Biochemist: The target is a Peptidase M12A domain-containing protein from Pseudomonas, and the binder is a 71-residue minibinder. Everything said here about structures and about binding is computed, and none of it has been measured.
Target sequence: MQTPIFVRMKKPLNVQDSRAAAVKENARNVANTLPGRRQKRSVGYYSKFWKNGKTITISFMPGLRDDMKYDAERNIREWEPYVGLAFEFVESGGEIRIDMKGKDSWSTLGTDALLEKPDEPTLVIGIDHPNMVFRPHVLHEFGHALGLHHAHLHPQANIPWNRGKVYEYYSNVIGWSREQIDHNIFDLETDADIFLGNYDKYSIMHYSVENFLTDGDWHVGANTKLSDQDKININKIYPLR
Starting binder sequence: GMSLKELMEEVLKTGSKELYQELKEEYKKYKKELNDLMQSKDFDLDRYLKVFKIIMHIKFVFYLYKKQQSQ

Here is the predicted structure of the unmutated complex.
Amino acid sequence: MQTPIFVRMKKPLNVQDSRAAAVKENARNVANTLPGRRQKRSVGYYSKFWKNGKTITISFMPGLRDDMKYDAERNIREWEPYVGLAFEFVESGGEIRIDMKGKDSWSTLGTDALLEKPDEPTLVIGIDHPNMVFRPHVLHEFGHALGLHHAHLHPQANIPWNRGKVYEYYSNVIGWSREQIDHNIFDLETDADIFLGNYDKYSIMHYSVENFLTDGDWHVGANTKLSDQDKININKIYPLR
Amino acid sequence: GMSLKELMEEVLKTGSKELYQELKEEYKKYKKELNDLMQSKDFDLDRYLKVFKIIMHIKFVFYLYKKQQSQ
Repeated sequence: MQTPIFVRMKKPLNVQDSRAAAVKENARNVANTLPGRRQKRSVGYYSKFWKNGKTITISFMPGLRDDMKYDAERNIREWEPYVGLAFEFVESGGEIRIDMKGKDSWSTLGTDALLEKPDEPTLVIGIDHPNMVFRPHVLHEFGHALGLHHAHLHPQANIPWNRGKVYEYYSNVIGWSREQIDHNIFDLETDADIFLGNYDKYSIMHYSVENFLTDGDWHVGANTKLSDQDKININKIYPLR
Repeated sequence: GMSLKELMEEVLKTGSKELYQELKEEYKKYKKELNDLMQSKDFDLDRYLKVFKIIMHIKFVFYLYKKQQSQ
């Protein structure tokens, strides 16, 4: 049985289009400070957050089972109590378009969803694994859809990776390319301000870290629910009205 | 008796075919537990994830063992 860990953030094809979409949606995406923060962001950095107070439209790609759509909606709405956004599920043509197929889950980051072709998904939930992991995958990928980065790439994470073992494992047991490993495991984010605080190893946005891939006795278990810090951070980004 | 962690370490340290076969039996045991967990009416997600991780660690040891044998 093969059940790779499979939650990913999709990079935009064109950075200029990505930045333009982010600015058009929410001018604060290029502001010197993030909502609820006084510190300047790094030169050239931009976030991809939706405009606060927005109703985000969400639809499912054709041919999905009703019970799976219901389960996905229920899990997505776990974010809803903490955000000043409304989630409106529509029959087709949503700004977020969800498909359910294959092994890998992925999402565009925030406003990058606006760059995808109208008939293509912006978020995919992998279903070639046991149903019980569906919820944490939905929570994680919708975190990306709201604009959240991976927590384990926080500059303060200080994860004592055994790099040789990580490359061997992910290349040969999981089947990732070197680029995928670097992007998802090692390449730290350049600005801690994108996380609106300190490193949170309990975040739904954090990959599990197996002790056999680290030096010493270091590990993080699989996170399956929104952490307290996830709720605080997303509320700072999208304050309740 | 040797713990699972010690068994995995000794398989790679020694290259022992006998210990490798013992690890295969452990793998079968955990695969069975994983299947039983998936079919339980009182599904335990935390235990499922722990067993899944054990299985993946053993698969990595299988890969490393085979790589050593081919060198």
The first change is K31V, in the binder's helix 2. Does it favour or disfavour binding to the target?

Structural biologist: Neither, according to the prediction: the two designs come out about equal. The binder's Lys31 only grazes the target's Met1, and Val31 has no lasting contact with the target at all. Trading a long charged side chain for a small greasy one probably matters little where so little is touched. The starting sequence remains the working design, with Lys31 in place.

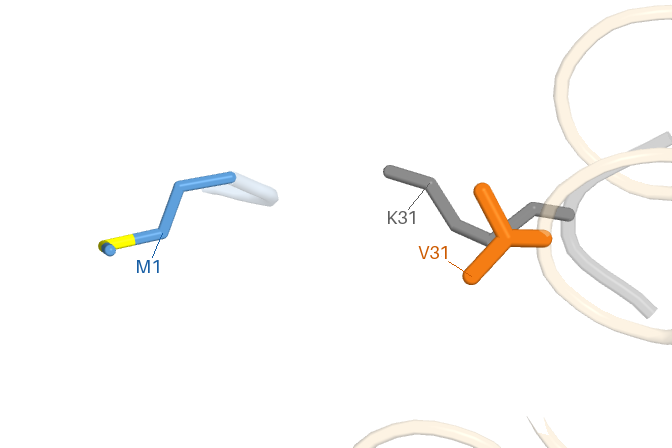
K31V in close-up, with the old side chain in gray, the new one in orange and the target's Met1 in blue. These views use one predicted model apiece and draw its polar contacts as dashes; the text goes by what most predictions agree on, which may be fewer bonds.

Biochemist: Next is M38I, also in helix 2. Set against the working design, which is predicted to bind more strongly?

Structural biologist: The variant is, by a plain margin in the predictions. In the working design the binder's Met38 packs against the target's Pro130. Ile38 makes only light contact with the target's Met1 and Met132, so the contact list alone doesn't account for the gain. One possible reason is that isoleucine is stiffer than methionine and gives up less freedom on binding, while staying just as greasy. M38I is carried forward, and the working design now has Ile38.

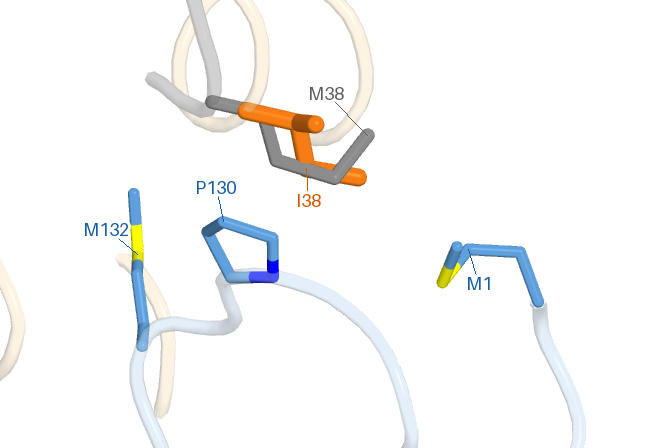
M38I in close-up, with the target's Met1, Pro130 and Met132.

Biochemist: Now three changes together: I38V in helix 2, plus L45R and L49Q in helix 3. What is the predicted consequence for binding?

Structural biologist: Strongly reduced binding is predicted, and the model no longer finds a dependable placement for the binder. Before the changes, the binder's Leu45 packs on the target's Met132 and Thr224, Leu49 packs on Ala222, and Ile38 lightly touches Met1 and Met132. With no trustworthy arrangement afterwards, there are no new contacts to interpret. A likely contributor is the loss of greasy surface, since a charged and a polar side chain replace two leucines, but the three changes can't be separated here. The working design keeps Ile38, Leu45 and Leu49.

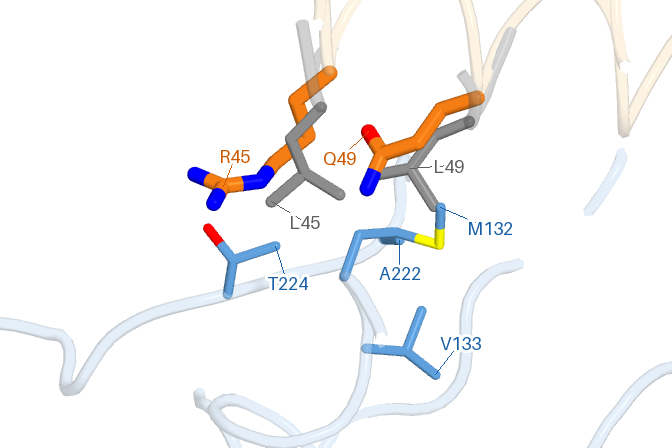
L45R and L49Q in close-up, with the target's Met132, Val133, Ala222 and Thr224.

Biochemist: Back to helix 2 for a single change, L34N. Is the binder's affinity expected to go up or down?

Structural biologist: Down, and by a large amount in the prediction. Yet the binder's Leu34 has no steady contact with the target in the working design, so lost contacts can't explain the drop. With Asn34, the computed complex no longer holds to one reliable arrangement. Asparagine is polar where leucine is greasy, so Leu34 may be supporting the binder's own packing, though that is an inference. Leu34 stays.

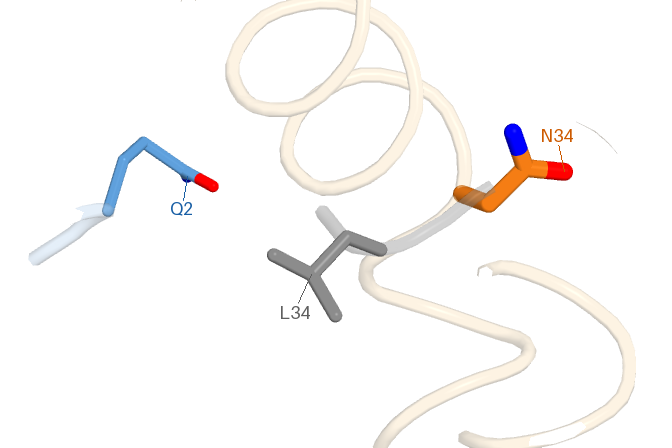
L34N in close-up, with the variant laid onto the earlier design's pose and the target's Gln2 shown.

Biochemist: Then Y48M, in helix 3. Does it favour binding or disfavour it?

Structural biologist: It disfavours binding, and the predicted loss is plain. The binder's Tyr48 packs on the target's Met132, and Met48 packs on that same residue, so the listed contacts look unchanged. What goes is an aromatic ring with a hydroxyl group, replaced by a flexible, unbranched chain. Perhaps the broad, rigid ring covers Met132 better, but the contacts don't prove it. Tyr48 is retained.

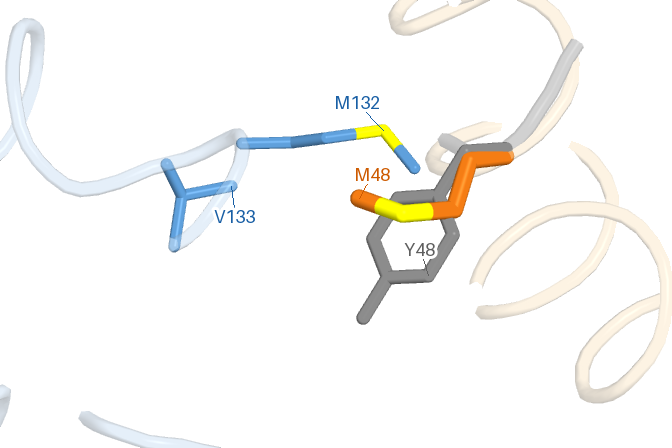
Y48M in close-up, with the target's Met132 and Val133.

Biochemist: F52Y comes next, further along helix 3. Compared with the working design, which is the stronger predicted binder?

Structural biologist: Neither; the predictions rate them as equivalent. The binder's Phe52 packs on the target's Pro4, while Tyr52 packs on both Met1 and Pro4. The binder's Ile55 also picks up packing on Met1. These extra contacts bring no predicted benefit. Tyrosine keeps the aromatic ring of phenylalanine, which probably explains why the swap is tolerated. The working design continues with Phe52.

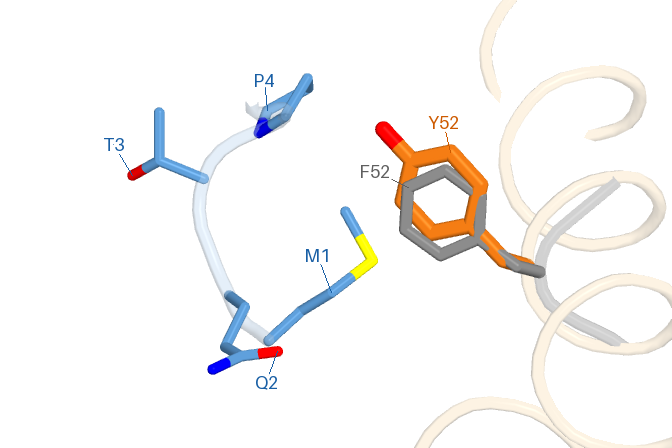
F52Y in close-up, with the target's Met1, Gln2, Thr3 and Pro4.

Biochemist: Another set of three: N35E in helix 2, with K50E and K53S in helix 3. How would you summarise the effect on binding?

Structural biologist: Enhanced binding is predicted, by a plain margin. Only position 53 touches the target steadily. There the binder's Lys53 packs on the target's Glu210 and forms a salt bridge with it, whereas Ser53 makes a hydrogen bond to Glu210. Residues 35 and 50 have no steady target contact before or after. The set makes the binder considerably more negative, which might help through longer-range charge effects, but no variant isolates any of the three. All are carried forward together, so the working design now has Glu35, Ile38, Glu50 and Ser53.

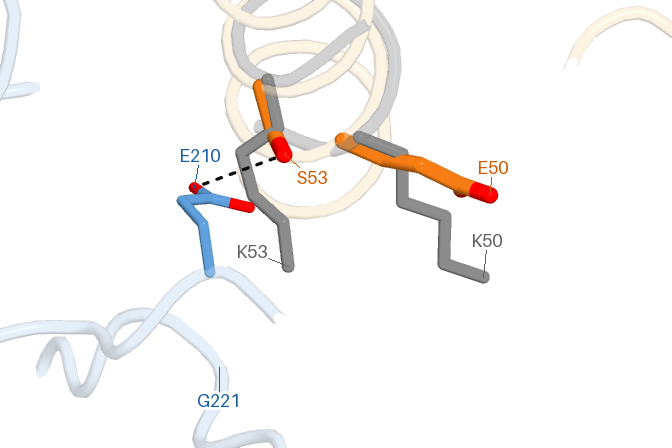
K53S and K50E in close-up, with the target's Glu210 and Gly221.

Biochemist: On that design, consider L4I + E9D + L49Y, the first two in helix 1 and the third in helix 3. Would you expect the affinity to move up or down?

Structural biologist: In neither direction, as far as the predictions show. Positions 4 and 9 have no steady contact with the target in either version, and both swaps are conservative. At position 49, the binder's Leu49 packs on the target's Ala222, while Tyr49 spreads over Val133, Ala222 and Thr224. The binder's Lys59 also gains packing on Val173. The wider contact isn't matched by stronger predicted binding, and the contacts don't say why. The working design keeps Leu4, Glu9 and Leu49.

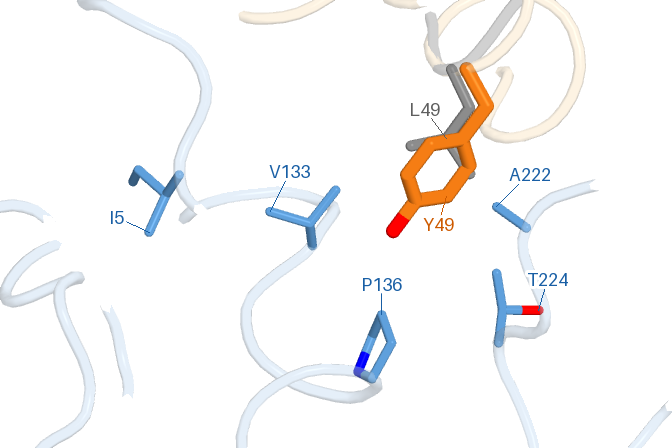
L49Y in close-up, with the target's Ile5, Val133, Pro136, Ala222 and Thr224.

Biochemist: Position 34 again, this time as L34Y. Does this change favour or disfavour binding?

Structural biologist: It does neither in the prediction. The binder's Leu34 still has no steady target contact in the working design, and Tyr34 adds only a light brush against the target's Gln2 and Pro130. Set beside L34N, this suggests that position 34 accepts a large, mostly greasy aromatic side chain more readily than a small polar one. The working design goes on with Leu34.

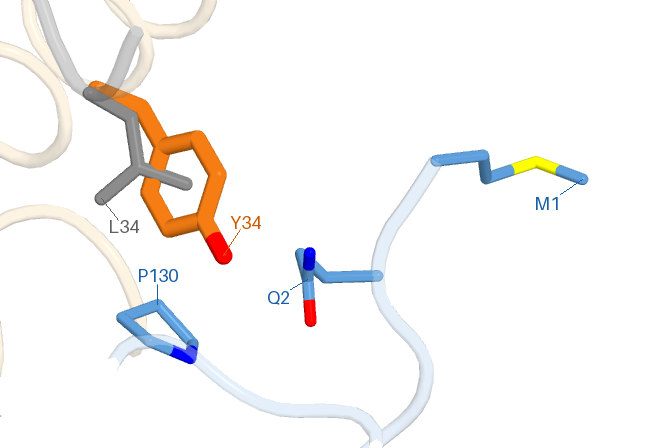
L34Y in close-up, with the target's Met1, Gln2 and Pro130.

Biochemist: Now L45Q + F52L + M56I, all in helix 3. Ranked against the working design, which is predicted to bind better?

Structural biologist: The working design, by a wide margin. The binder's Leu45 packs on the target's Met132 and Thr224; Gln45 keeps Thr224, adding a hydrogen bond to it, but loses Met132. Phe52 packs on Met1 and Pro4, and Leu52 holds neither. Ile56 keeps the packing of Met56 on Tyr169 and adds Phe212. Elsewhere, the binder's Tyr48 loses Val133 and its Phe60 loses Lys165. Less greasy and aromatic contact overall is a reasonable explanation, though the three changes can't be ranked against each other. Leu45, Phe52 and Met56 all stay.

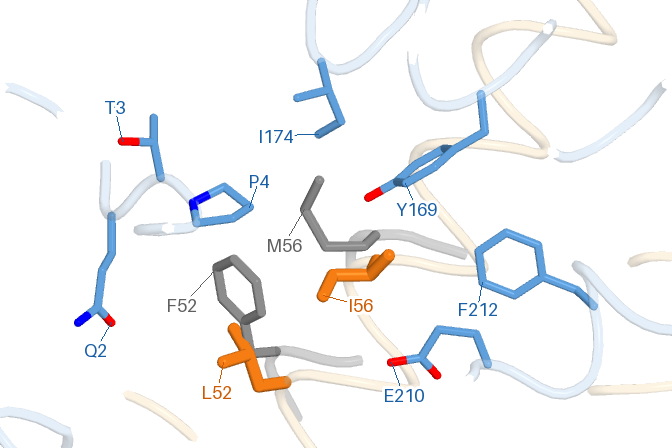
M56I and F52L in close-up, with the target's Gln2, Thr3, Pro4, Tyr169, Ile174, Glu210 and Phe212.

Biochemist: Take L49Y by itself, without the helix 1 changes. What does it do to binding?

Structural biologist: Binding is predicted to be essentially unaltered. As before, the binder's Leu49 packs on the target's Ala222, and Tyr49 reaches Val133, Ala222 and Thr224. Both side chains can offer greasy surface to this patch, which may be why either is accepted. The larger footprint again earns no clear predicted advantage, so Leu49 remains in the working design.

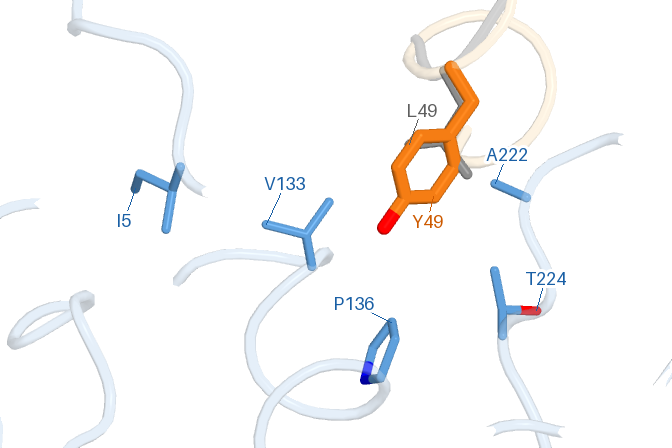
L49Y alone in close-up, with the target's Ile5, Val133, Pro136, Ala222 and Thr224.

Biochemist: K31S returns to helix 2. Should the affinity go up or down?

Structural biologist: Neither way, on the computed evidence. The binder's Lys31 just reaches the target's Met1, and Ser31 makes no steady contact. Like valine earlier, serine gives up very little here, so this position appears to sit at the margin of the interface. Lys31 is kept.

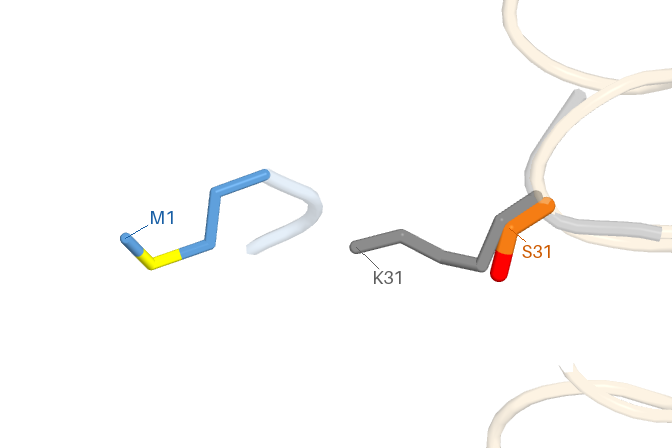
K31S in close-up, with the target's Met1.

Biochemist: F52Y was examined before Glu35, Glu50 and Ser53 were in place. On the present working design, does it favour or disfavour binding?

Structural biologist: Still neither, according to the predictions. The binder's Phe52 packs on the target's Met1 and Pro4. Tyr52 packs on Met1, Gln2, Thr3 and Pro4, and its side chain makes a hydrogen bond to the backbone of Gln2. Even so, the predicted strength hardly moves. One possibility is that the cost of drying the hydroxyl group offsets what the new bond gives. Phe52 stays in the working design.

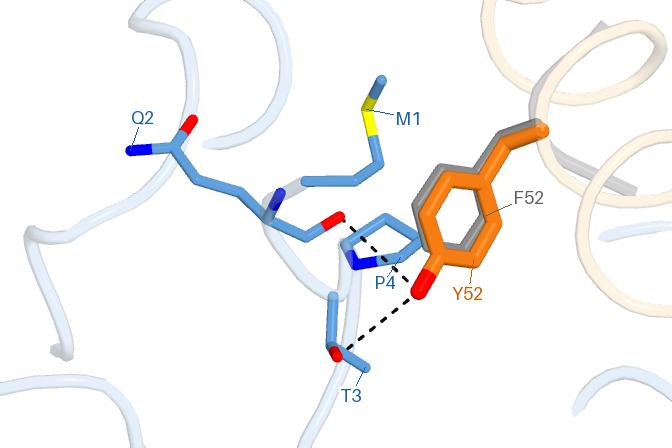
F52Y on the later working design in close-up, with the target's Met1, Gln2, Thr3 and Pro4.

Biochemist: The next set is I38R in helix 2 with L49R and F60M in helix 3. Which is the stronger predicted binder, this variant or the working design?

Structural biologist: The working design is far stronger in the prediction. Its Ile38 packs on the target's Pro130 and Met132, its Leu49 on Ala222, and its Phe60 on Lys165, Glu168, Tyr169, Val173 and Phe212. The variant has no binding arrangement that can be relied on, so its contacts can't be read. Two positive charges placed on greasy contact surface are a likely problem, and losing the Phe60 ring may add to it, but the shares can't be divided. Ile38, Leu49 and Phe60 remain.

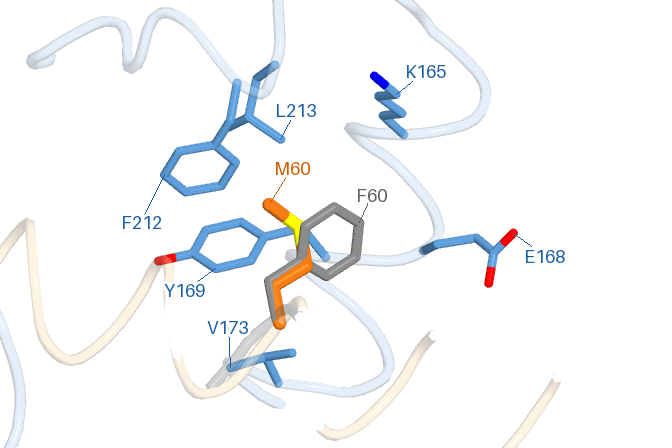
F60M in close-up, with the variant laid onto the earlier design's pose and the target's Lys165, Glu168, Tyr169, Val173, Phe212 and Leu213.

Biochemist: What about I38Y + K59H + F60L, again spanning helices 2 and 3? What is the consequence for binding?

Structural biologist: Greatly reduced binding is predicted, once more without a consistent placement on the target. The binder's Ile38 and Phe60 give up the contacts just described, while Lys59 only skims the target's Val173 to begin with. Leucine is greasy but lacks an aromatic ring, so the loss of Phe60 could matter; so could the bulk of Tyr38. Nothing here separates them. The working design keeps Ile38, Lys59 and Phe60.

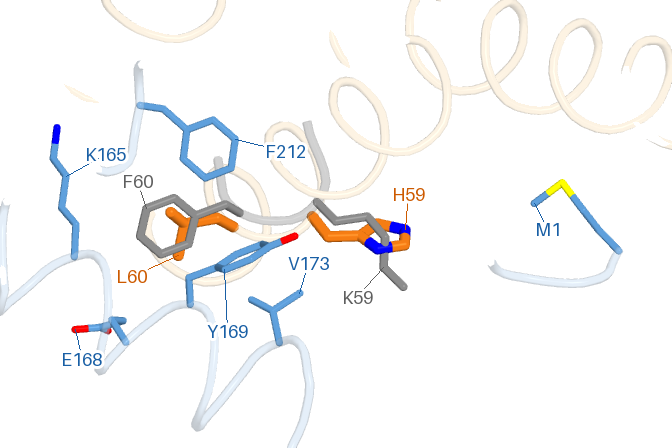
F60L and K59H in close-up, with the target's Met1, Lys165, Glu168, Tyr169, Val173 and Phe212.

Biochemist: Y63K is a single change near the end of helix 3. Does it push the affinity up or down?

Structural biologist: Down, by a plain margin in the prediction. The binder's Tyr63 packs on the target's Glu168 and Asn172 and hydrogen-bonds to both. Lys63 packs on Val173 instead, and no salt bridge to Glu168 appears. The binder's Phe52 gains packing on Gln2, which evidently doesn't compensate. Losing a ring that combines packing with hydrogen bonding is the likeliest reason. Tyr63 is kept.

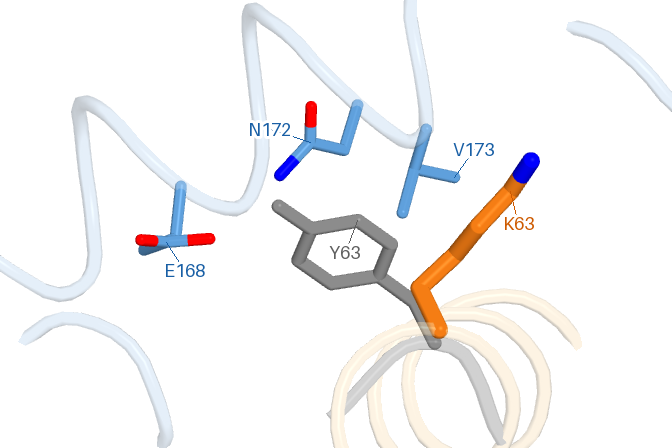
Y63K in close-up, with the target's Glu168, Asn172 and Val173.

Biochemist: And I55V, also in helix 3: does it favour or disfavour binding?

Structural biologist: Neither, by the prediction. The binder's Ile55 has only a faint contact with the target's Met1, and Val55 has no steady one. The two side chains are both greasy and differ little in size, so a negligible effect is unsurprising. Ile55 stays.

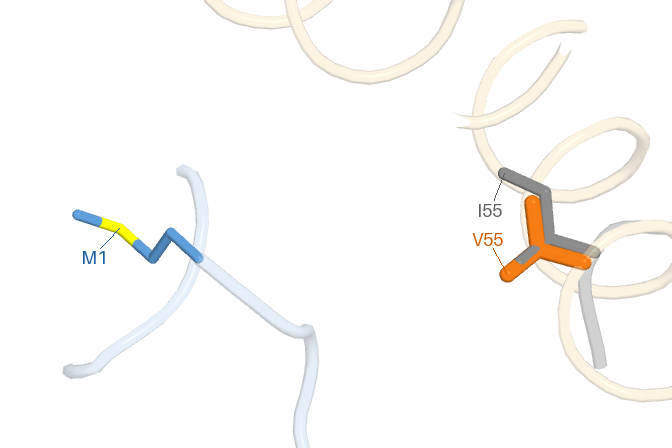
I55V in close-up, with the target's Met1.

Biochemist: Which design stands as the overall best, then?

Structural biologist: The one carrying M38I + N35E + K50E + K53S. It is predicted to bind far more strongly than the starting design.
Final binder sequence: GMSLKELMEEVLKTGSKELYQELKEEYKKYKKELEDLIQSKDFDLDRYLEVFSIIMHIKFVFYLYKKQQSQ

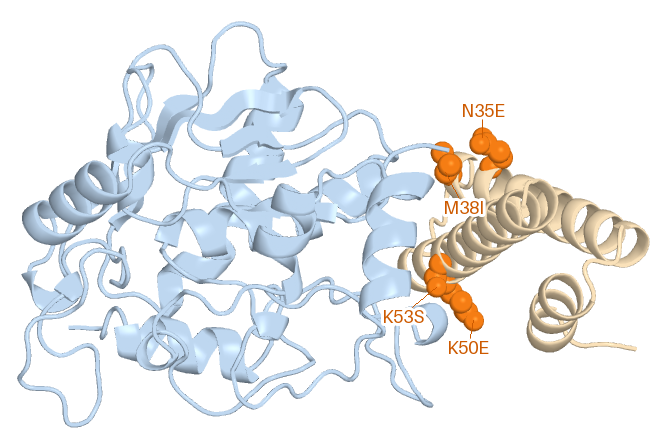
The whole final complex, with the target in pale blue, the binder in pale orange and the side chains that differ from the start as orange spheres.

Biochemist: What does this target want from a binder?

Structural biologist: The predictions favor a greasy, partly aromatic face along helix 3, helped by Ile38 from helix 2. Near the target's Met132, the binder's Tyr48 is worth keeping, since methionine there is predicted to be weaker. Leu45 meets Met132 and Thr224, and both polar or charged replacements appear in sets that fail badly, so a greasy residue is the safer choice. At position 49, beside Ala222, leucine and tyrosine are equally acceptable; glutamine and arginine appear only in failing sets.

At position 38, isoleucine is predicted to beat methionine. Valine, arginine and tyrosine there were all tried alongside other changes, so their own effects remain unknown.

Toward the other end of helix 3, Phe60 has the broadest contact, reaching Lys165, Glu168, Tyr169, Val173 and Phe212 on the target. Keeping that aromatic ring is prudent, although its replacements were never tested alone. Tyr63 has the clearer case: it pairs packing with hydrogen bonds to Glu168 and Asn172, and lysine is predicted to do worse. Next to it, Lys67 forms a salt bridge with Glu168, a sensible match of charges that no change has tested.

Near the target's first residues, position 52 takes phenylalanine or tyrosine equally well. Opposite Glu210, serine can replace lysine within a set that improves the prediction, but the credit may belong to Glu35 or Glu50.

Avoid putting charge or extra polarity into the greasy center, and don't assume that a residue without target contact is free to change: Leu34 tolerates tyrosine but not asparagine. Positions 31 and 55 look permissive to the changes tried. Finally, more contact isn't automatically better, as L49Y and F52Y both show.